The starting design is a nanobody (VHH) directed at a GntR family transcriptional regulator from Streptomyces, possibly just one domain of it.

Target sequence: MMSLDRDAMTPLYVQLANVLRERIRNGEVPVGRRLPSQAELEEETGGTVSRRTIKSALELLADEGLVQGVQGKGVFVMALPPAGTNG

Starting nanobody: EVQLVESGGGLVQPGRSLTLSCAASGFPSDSPWTGWYRQAPGKQRELVAAIVGDKLRYIDSVRGRFTISRDNAKNSIYLQMNSLRPEDTALYYCARMGYSPELGEFILYWGQGTQVTVSS

A model of the two together, with the target as the first chain:
Amino acid sequence: MMSLDRDAMTPLYVQLANVLRERIRNGEVPVGRRLPSQAELEEETGGTVSRRTIKSALELLADEGLVQGVQGKGVFVMALPPAGTNG
Amino acid sequence: EVQLVESGGGLVQPGRSLTLSCAASGFPSDSPWTGWYRQAPGKQRELVAAIVGDKLRYIDSVRGRFTISRDNAKNSIYLQMNSLRPEDTALYYCARMGYSPELGEFILYWGQGTQVTVSS
């Protein structure tokens, strides 16, 4: 279960991106595999984040080169975060 | 049945060039993602270069030295590697997105890899 803090200084989309980045780093979603859908992510947060927030988080990860959206197929993990950024 | 077979690896001296080839079968000709990964001993497998739609992407350490391309008529993917350095030594994998009947979804497939060793 994912728990995000709406009252924190860190924006929700950054919080979500951080959670997903760690799942990628830890191998919970291996390179080459699909991330949970937006509907599945919304459900994991107990409905606390909007579709726009989820999209913003995924765009942040895509800008980092970690994921790639494939129309009609989902968002896929394409790379691990750089080694040494988190030790 | 999908298959990726890399070739063209070998032992070369620093500063030389190699062209890696990848024969792809069982994939759609317009796959949305095609790329090359490499894995050096003791390191994580890392993306080196990719074709995403009609855009080319490279990691900084190879930009200007490596060129990814594809020939859809031959179902082939290439990595031209110029000005090779010892730190480019790795097992190089061709990767392509394709449909998995077992999983019912698109996944990334890799080949077996071809070894590139850059040593004086």
């Amino acid at each position: 279960m994912m728990s995000l803090d709406r009252d924190a200084m860190t924006p929700l989309y950054v919080q979500l991106a951080n959670v997903l980045r760690e799942r990628i780093r830890n191998g919970e979603v291996p390179v080459g595999r699909r991330l949970p859908s937006q509907a599945e992510l919304e459900e994991e947060t107990g409905g606390t984040v909007s579709r726009r927030t989820i999209k913003s988080a995924l765009e942040l990860l895509a800008d980092e080169g970690l994921v790639q959206g494939v129309q009609g197929k989902g968002v896929f993990v394409m790379a691990l975060p750089p080694a040494g950024t988190n030790g | 049945e999908v298959q990726l077979v890399e070739s063209g690896g070998g032992l070369v001296q620093p500063g030389r060039s190699l062209t890696l080839s990848c024969a792809a079968s069982g994939f759609p000709s317009d796959s949305p993602w095609t790329g090359w990964y490499r894995q050096a001993p003791g390191k994580q497998r890392e993306l080196v270069a990719a074709i995403v739609g009609d855009k080319l992407r490279y990691i900084d350490s190879v930009r200007g030295r490596f060129t990814i391309s594809r020939d859809n008529a031959k179902n082939s993917i290439y990595l031209q590697m110029n000005s090779l350095r010892p730190e480019d030594t790795a097992l190089y994998y061709c990767a392509r997105m394709g449909y998995s009947p077992e999983l019912g979804e698109f996944i990334l497939y890799w080949g077996q890899g071809t070894q590139v060793t850059v040593s004086s």

All structures and binding outcomes here are computed predictions, and none comes from an assay. Residues are numbered sequentially along each chain, without an antibody numbering scheme, and replacements are always in the binder.

The nanobody sits across the target's strands and nearby loops. On the strands, binder P32 in CDR1 touches target V70, binder V52 in CDR2 meets target Q68, and in CDR3, M97 rests on target V70 and F76 while binder F106 lies against target K73. Along one target loop, binder E105 forms a salt bridge with R34, binder I107 leans on R33, and binder L108 makes a backbone-to-backbone hydrogen bond with G32. Binder W33 covers target M78, and the framework residues Y37, Q44 and W110 between them reach target V31, M78 and L80.

## Candidate 1: Neighbours in CDR1

Should we expect P32I with W33S to boost binding?

Result: No, expect a steep decline. In the starting design, these positions cover target V70 and M78, but the candidate has no reliable placement on the target. Serine probably offers too little nonpolar surface to M78, although losing proline's rigidity could also matter. The starting design remains the current lead.

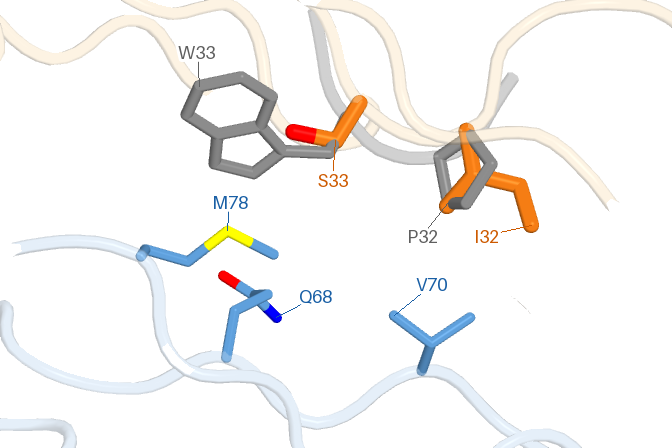
P32I and W33S, overlaid on the earlier pose, with old side chains gray, new ones orange, and target Q68, V70 and M78 blue. These views use one predicted model apiece and draw its polar contacts as dashes; the discussion ignores those that don't recur across predictions.

## Candidate 2: Around target R33

Is it true that L103Y with I107S would leave binding unaffected?

Result: Yes, predicted binding is essentially the same. Binder L103 only grazes target R33, whereas tyrosine lies against it. Serine at 107 gives up most of isoleucine's contact with that arginine, and binder M97 loses target V70. The gain may offset the losses, and neither replacement is kept.

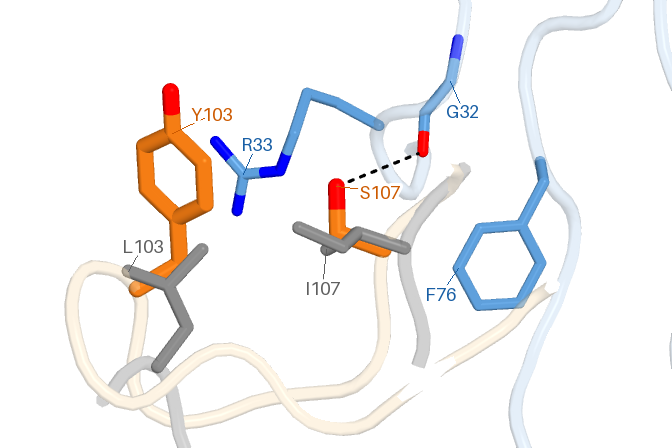
L103Y and I107S beside target G32, R33 and F76.

## Candidate 3: Positions 97 and 103

Could M97S with L103W raise the binder's affinity?

Result: No, the pair is predicted to reduce it sharply. Methionine spans target V70 and F76 in the current lead, and this candidate finds no dependable binding position. Serine plausibly leaves that hydrophobic patch uncovered, though the bulky tryptophan near target R33 may share the blame. The current lead stands.

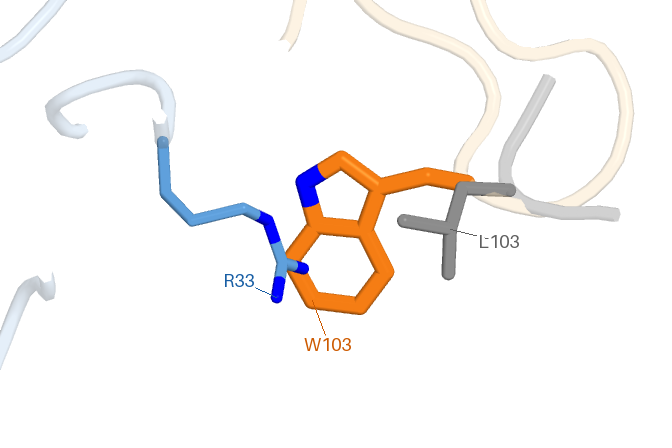
L103W near target R33, superimposed on the earlier pose.

## Candidate 4: Positions 33 and 105

Would swapping the current lead for the W33E, E105G variant improve binding?

Result: No, it is a large predicted setback, and both replacements are dropped. Glutamate puts a charge where tryptophan meets the nonpolar target M78, while glycine removes the partner of target R34. Either could be costly, but the modelled complex is too uncertain to show new contacts.

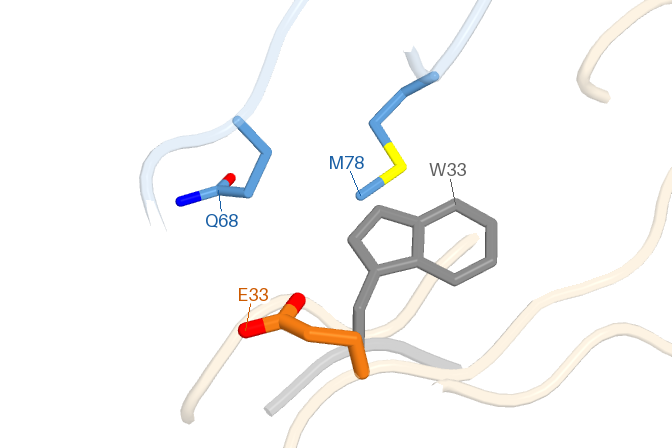
W33E on the earlier pose, with target Q68 and M78.

## Candidate 5: Positions 97 and 108

Should we expect tighter binding from M97W with L108T?

Result: No, expect much weaker binding, with no trustworthy arrangement of the two proteins. Tryptophan may be too large for methionine's place on target V70 and F76. Threonine could in principle keep the backbone hydrogen bond to target G32, but its branching near the main chain might disturb the geometry. Neither is carried forward.

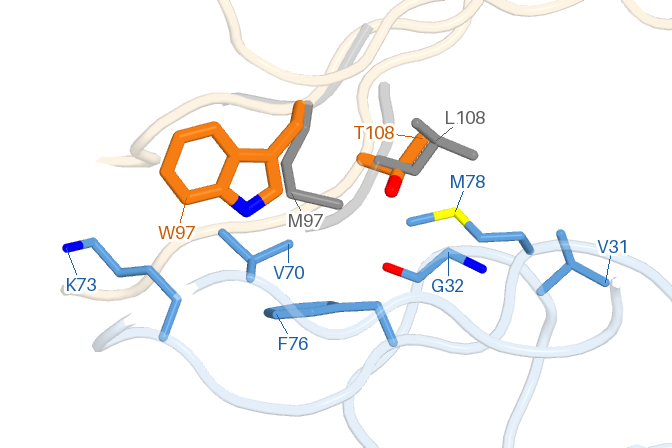
M97W and L108T placed on the earlier pose, among target residues including G32, V70 and F76.

## Candidate 6: Positions 28 and 106

Is it true that P28T with F106Y would make no difference to binding?

Result: Yes, computed binding hardly moves. Neither proline nor threonine at binder position 28 stays in contact with the target. Tyrosine at 106 preserves the aromatic ring against target K73 and also reaches target F76, without evident benefit. The current lead is unchanged.

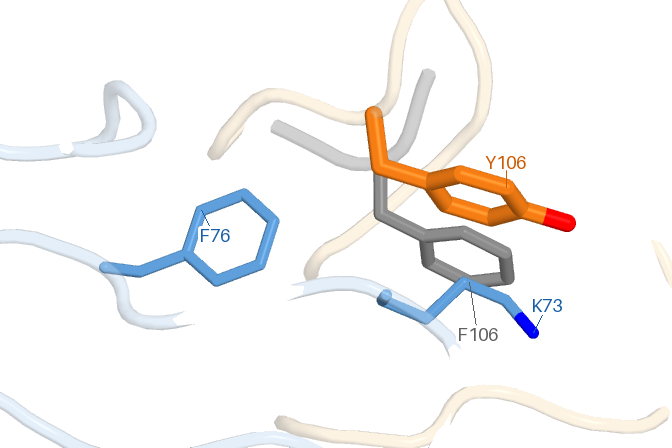
F106Y next to target K73 and F76.

## Candidate 7: Two amides in CDR3

Could M97Q with E105N strengthen the hold on the target?

Result: No, the predicted hold is far weaker, and the candidate is set aside. Glutamine brings a polar group to the position facing target V70 and F76, and asparagine lacks the charge that pairs with target R34. No convincing complex emerges, and the two effects cannot be separated.

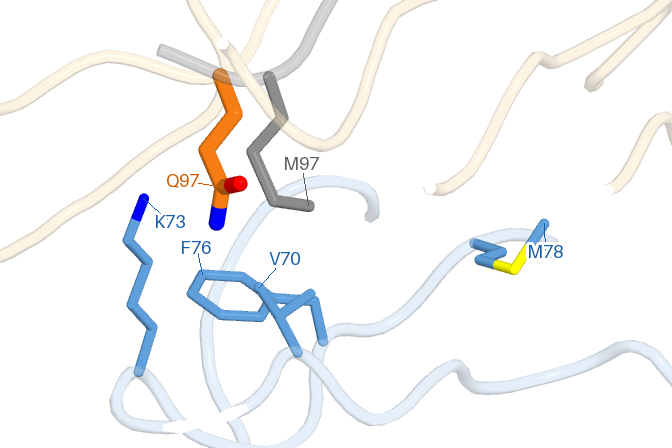
M97Q with target V70, K73, F76 and M78.

## Candidate 8: Position 105

Would trading the current lead for the E105Q variant give a better binder?

Result: No, the prediction is a severe setback. Glutamine has nearly the shape of glutamate but cannot form its salt bridge with target R34, and this replacement alone leaves the binder without a well-defined position. The negative charge therefore appears crucial beside target R33 and R34. E105 stays.

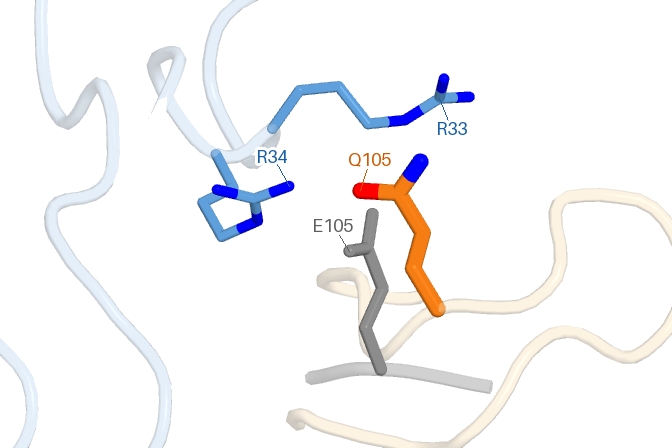
E105Q beside target R33 and R34.

## Candidate 9: Positions 33 and 106

Should we expect W33L with F106Y to boost binding?

Result: Yes, a large boost is predicted. Leucine keeps tryptophan's contact with target M78, and binder L47 now touches that methionine too. Tyrosine lies against target K73, as phenylalanine does.

Since F106Y shows no benefit in candidate 6, W33L is the likelier cause. A smaller hydrophobic side chain may let the binder settle more closely around M78. This candidate becomes the current lead, carrying both replacements.

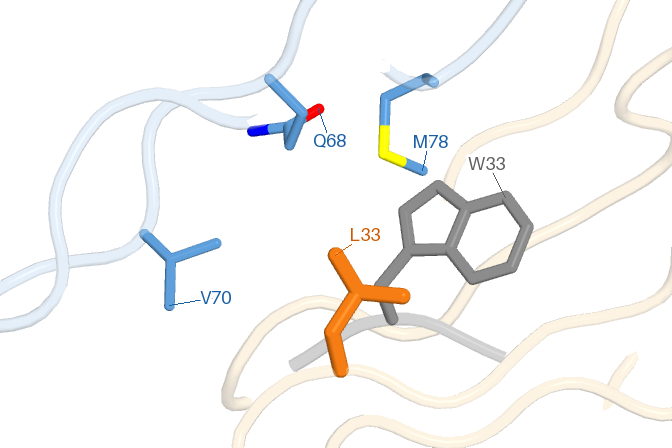
W33L with target Q68, V70 and M78.

## Candidate 10: Positions 32 and 57

Is it true that binding would be indifferent to P32M with R57L?

Result: Yes, it is modelled as about the same. Methionine takes over proline's contact with target V70, and leucine exchanges arginine's hydrogen bond to target Q68 for simple packing. Binder L33 also gains target V70, and binder M97 gains target K73. The added packing may compensate for the lost bond, but the pair is not adopted.

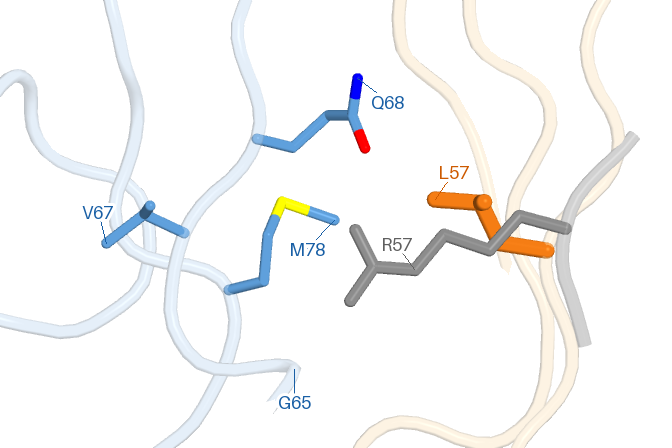
R57L near target G65, V67, Q68 and M78.

## Candidate 11: Position 106

Could Y106F on its own increase affinity?

Result: No, predicted affinity stays level. Either ring rests on target K73, so the hydroxyl seems dispensable. This candidate differs from the starting design only by W33L, which singles out leucine as the source of the gain in candidate 9. The current lead keeps Y106.

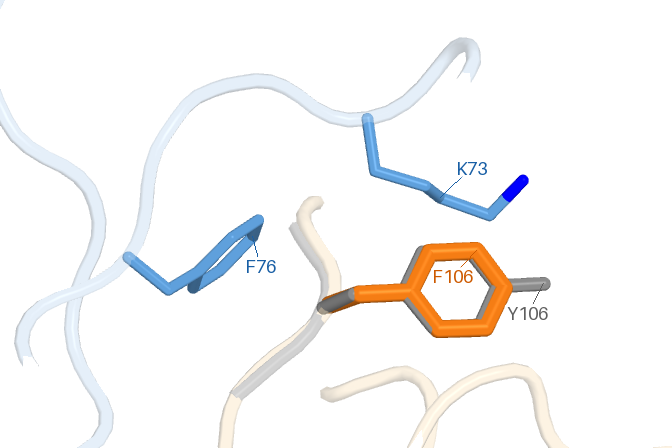
Y106F alongside target K73 and F76.

## Candidate 12: Positions 57 and 107

Would moving from the current lead to the R57N, I107L variant improve binding?

Result: No, it is a predicted setback. The shorter asparagine only brushes target Q68, losing arginine's hydrogen bond. Leucine still meets target R33 and binder Y106 gains target F76, but the salt bridge from binder E105 to target R34 disappears. Given candidate 8, that loss is a plausible cause, though it cannot be assigned to either replacement. Both are discarded.

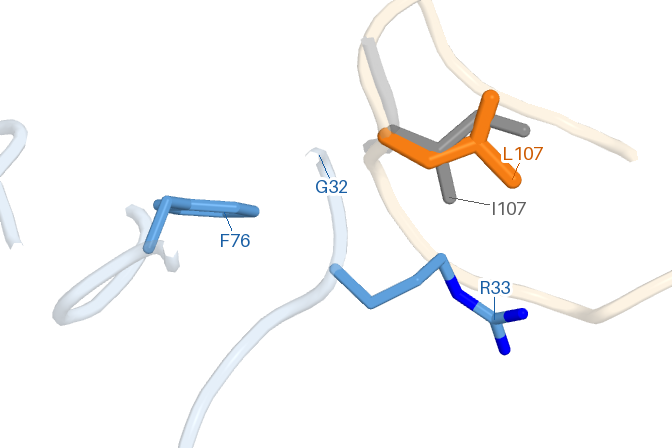
I107L with target G32, R33 and F76.

## Candidate 13: Positions 33 and 103

Should we expect L33A with L103T to strengthen binding?

Result: No, expect a large drop, with no clear docking position. Binder L103 makes only a glancing contact with target R33, so suspicion falls mainly on alanine, whose methyl group is probably too short to replace leucine against target M78. The pairing leaves this unproven, and the current lead holds.

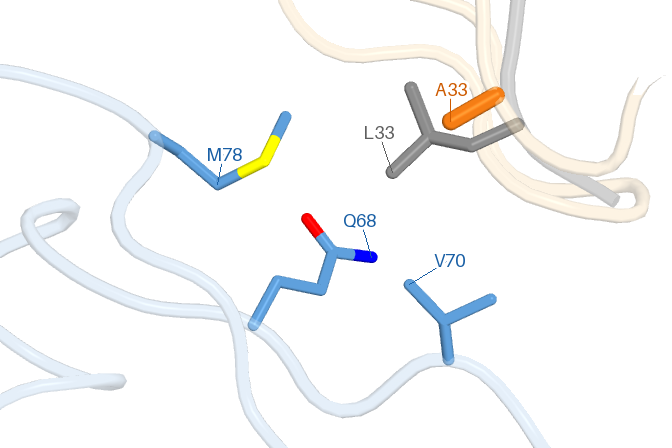
L33A beside target Q68, V70 and M78.

## Candidate 14: Positions 52 and 106

Is it true that V52H with Y106F would leave binding where it is?

Result: No, binding is predicted to rise. Valine can only press against target Q68, while histidine both touches it and forms a hydrogen bond. Phenylalanine at 106 meets target K73 and F76. Binder R57 gives up its bond to Q68 and rests on target G65, and binder L47 leaves target M78.

Y106F alone is neutral in candidate 11, so the credit goes to V52H, whose polar ring probably suits the glutamine amide better. Both replacements pass into the current lead.

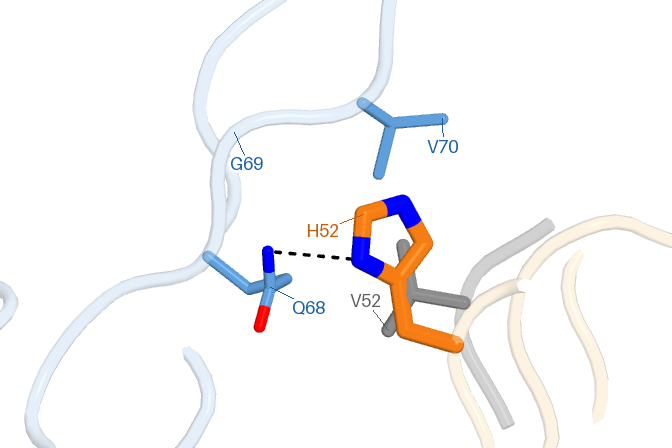
V52H with target Q68, G69 and V70.

## Candidate 15: Position 97

Could M97L boost affinity for the target?

Result: Yes, a boost is predicted. Leucine covers target V70 and F76 just as methionine does, and binder L33 now reaches V70 as well. Similar in size but less flexible, leucine may fit this patch more snugly. That reading agrees with the poor showing of pairs containing tiny serine, bulky tryptophan or polar glutamine here. M97L joins the current lead.

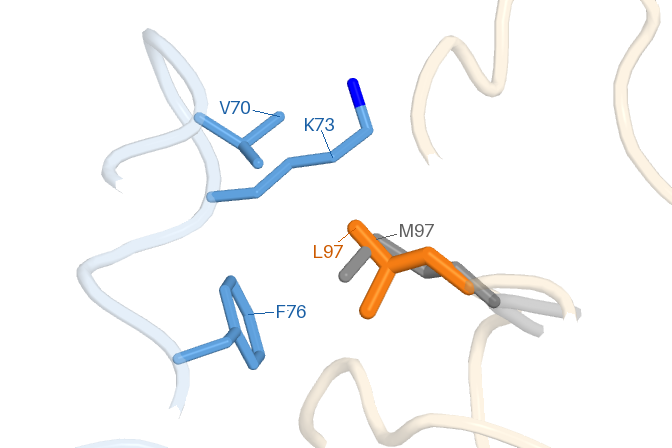
M97L next to target V70, K73 and F76.

## Candidate 16: Isoleucine and arginine

Would exchanging the current lead for the L33I, F106R variant be an improvement?

Result: No, it is a major predicted setback, and no credible bound arrangement remains. Binder L33 touches target Q68, V70 and M78, a fit that isoleucine's different branching could spoil. Arginine replaces the ring on target K73 and F76 with a positive charge that the lysine may repel. Either or both could be responsible, and neither is kept.

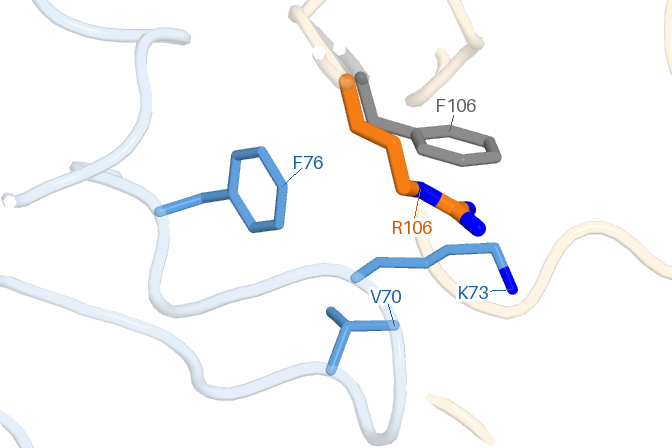
F106R overlaid on the earlier pose, with target V70, K73 and F76.

## What this target wants

The best design overall is candidate 15, which differs from the start by W33L, V52H and M97L. It is predicted to bind far better, with a confidently modelled interface.

Final nanobody: EVQLVESGGGLVQPGRSLTLSCAASGFPSDSPLTGWYRQAPGKQRELVAAIHGDKLRYIDSVRGRFTISRDNAKNSIYLQMNSLRPEDTALYYCARLGYSPELGEFILYWGQGTQVTVSS

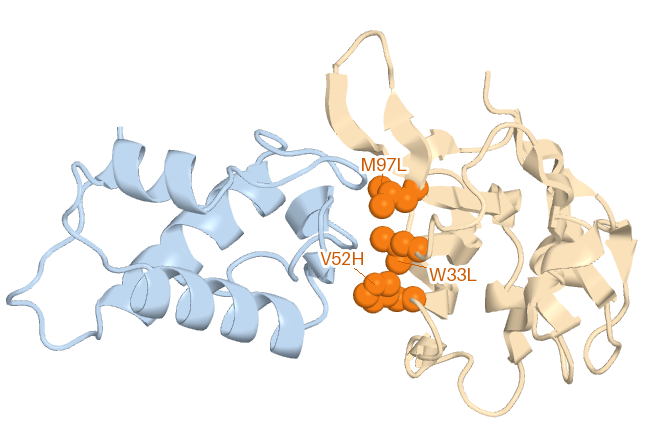
The whole final complex, with the target pale blue, the binder pale orange, and the side chains changed by W33L, V52H and M97L as orange spheres.

The predictions favor medium-sized hydrophobic side chains over target V70, F76 and M78, with leucine the best tried at both binder positions 33 and 97. They also favor histidine at 52 as a hydrogen-bond partner for target Q68, and a negative charge at 105, where glutamate pairs with both target R33 and R34 in the final design. At 106, either phenylalanine or tyrosine serves against target K73.

Around this core, binder I107 rests on target R33, the backbone of binder L108 bonds to target G32, and framework Y37, Q44 and W110 keep their contacts, though none of these is tested alone. Binder positions 28, 32, 57 and 103 each tolerate a replacement in at least one pairing.

The clearest thing to avoid is neutralizing E105 or disturbing its salt bridge. With less certainty, because the evidence comes from paired replacements, the predictions also disfavor tiny, charged or beta-branched side chains at 33, small, polar or very bulky ones at 97, and a positive charge at 106.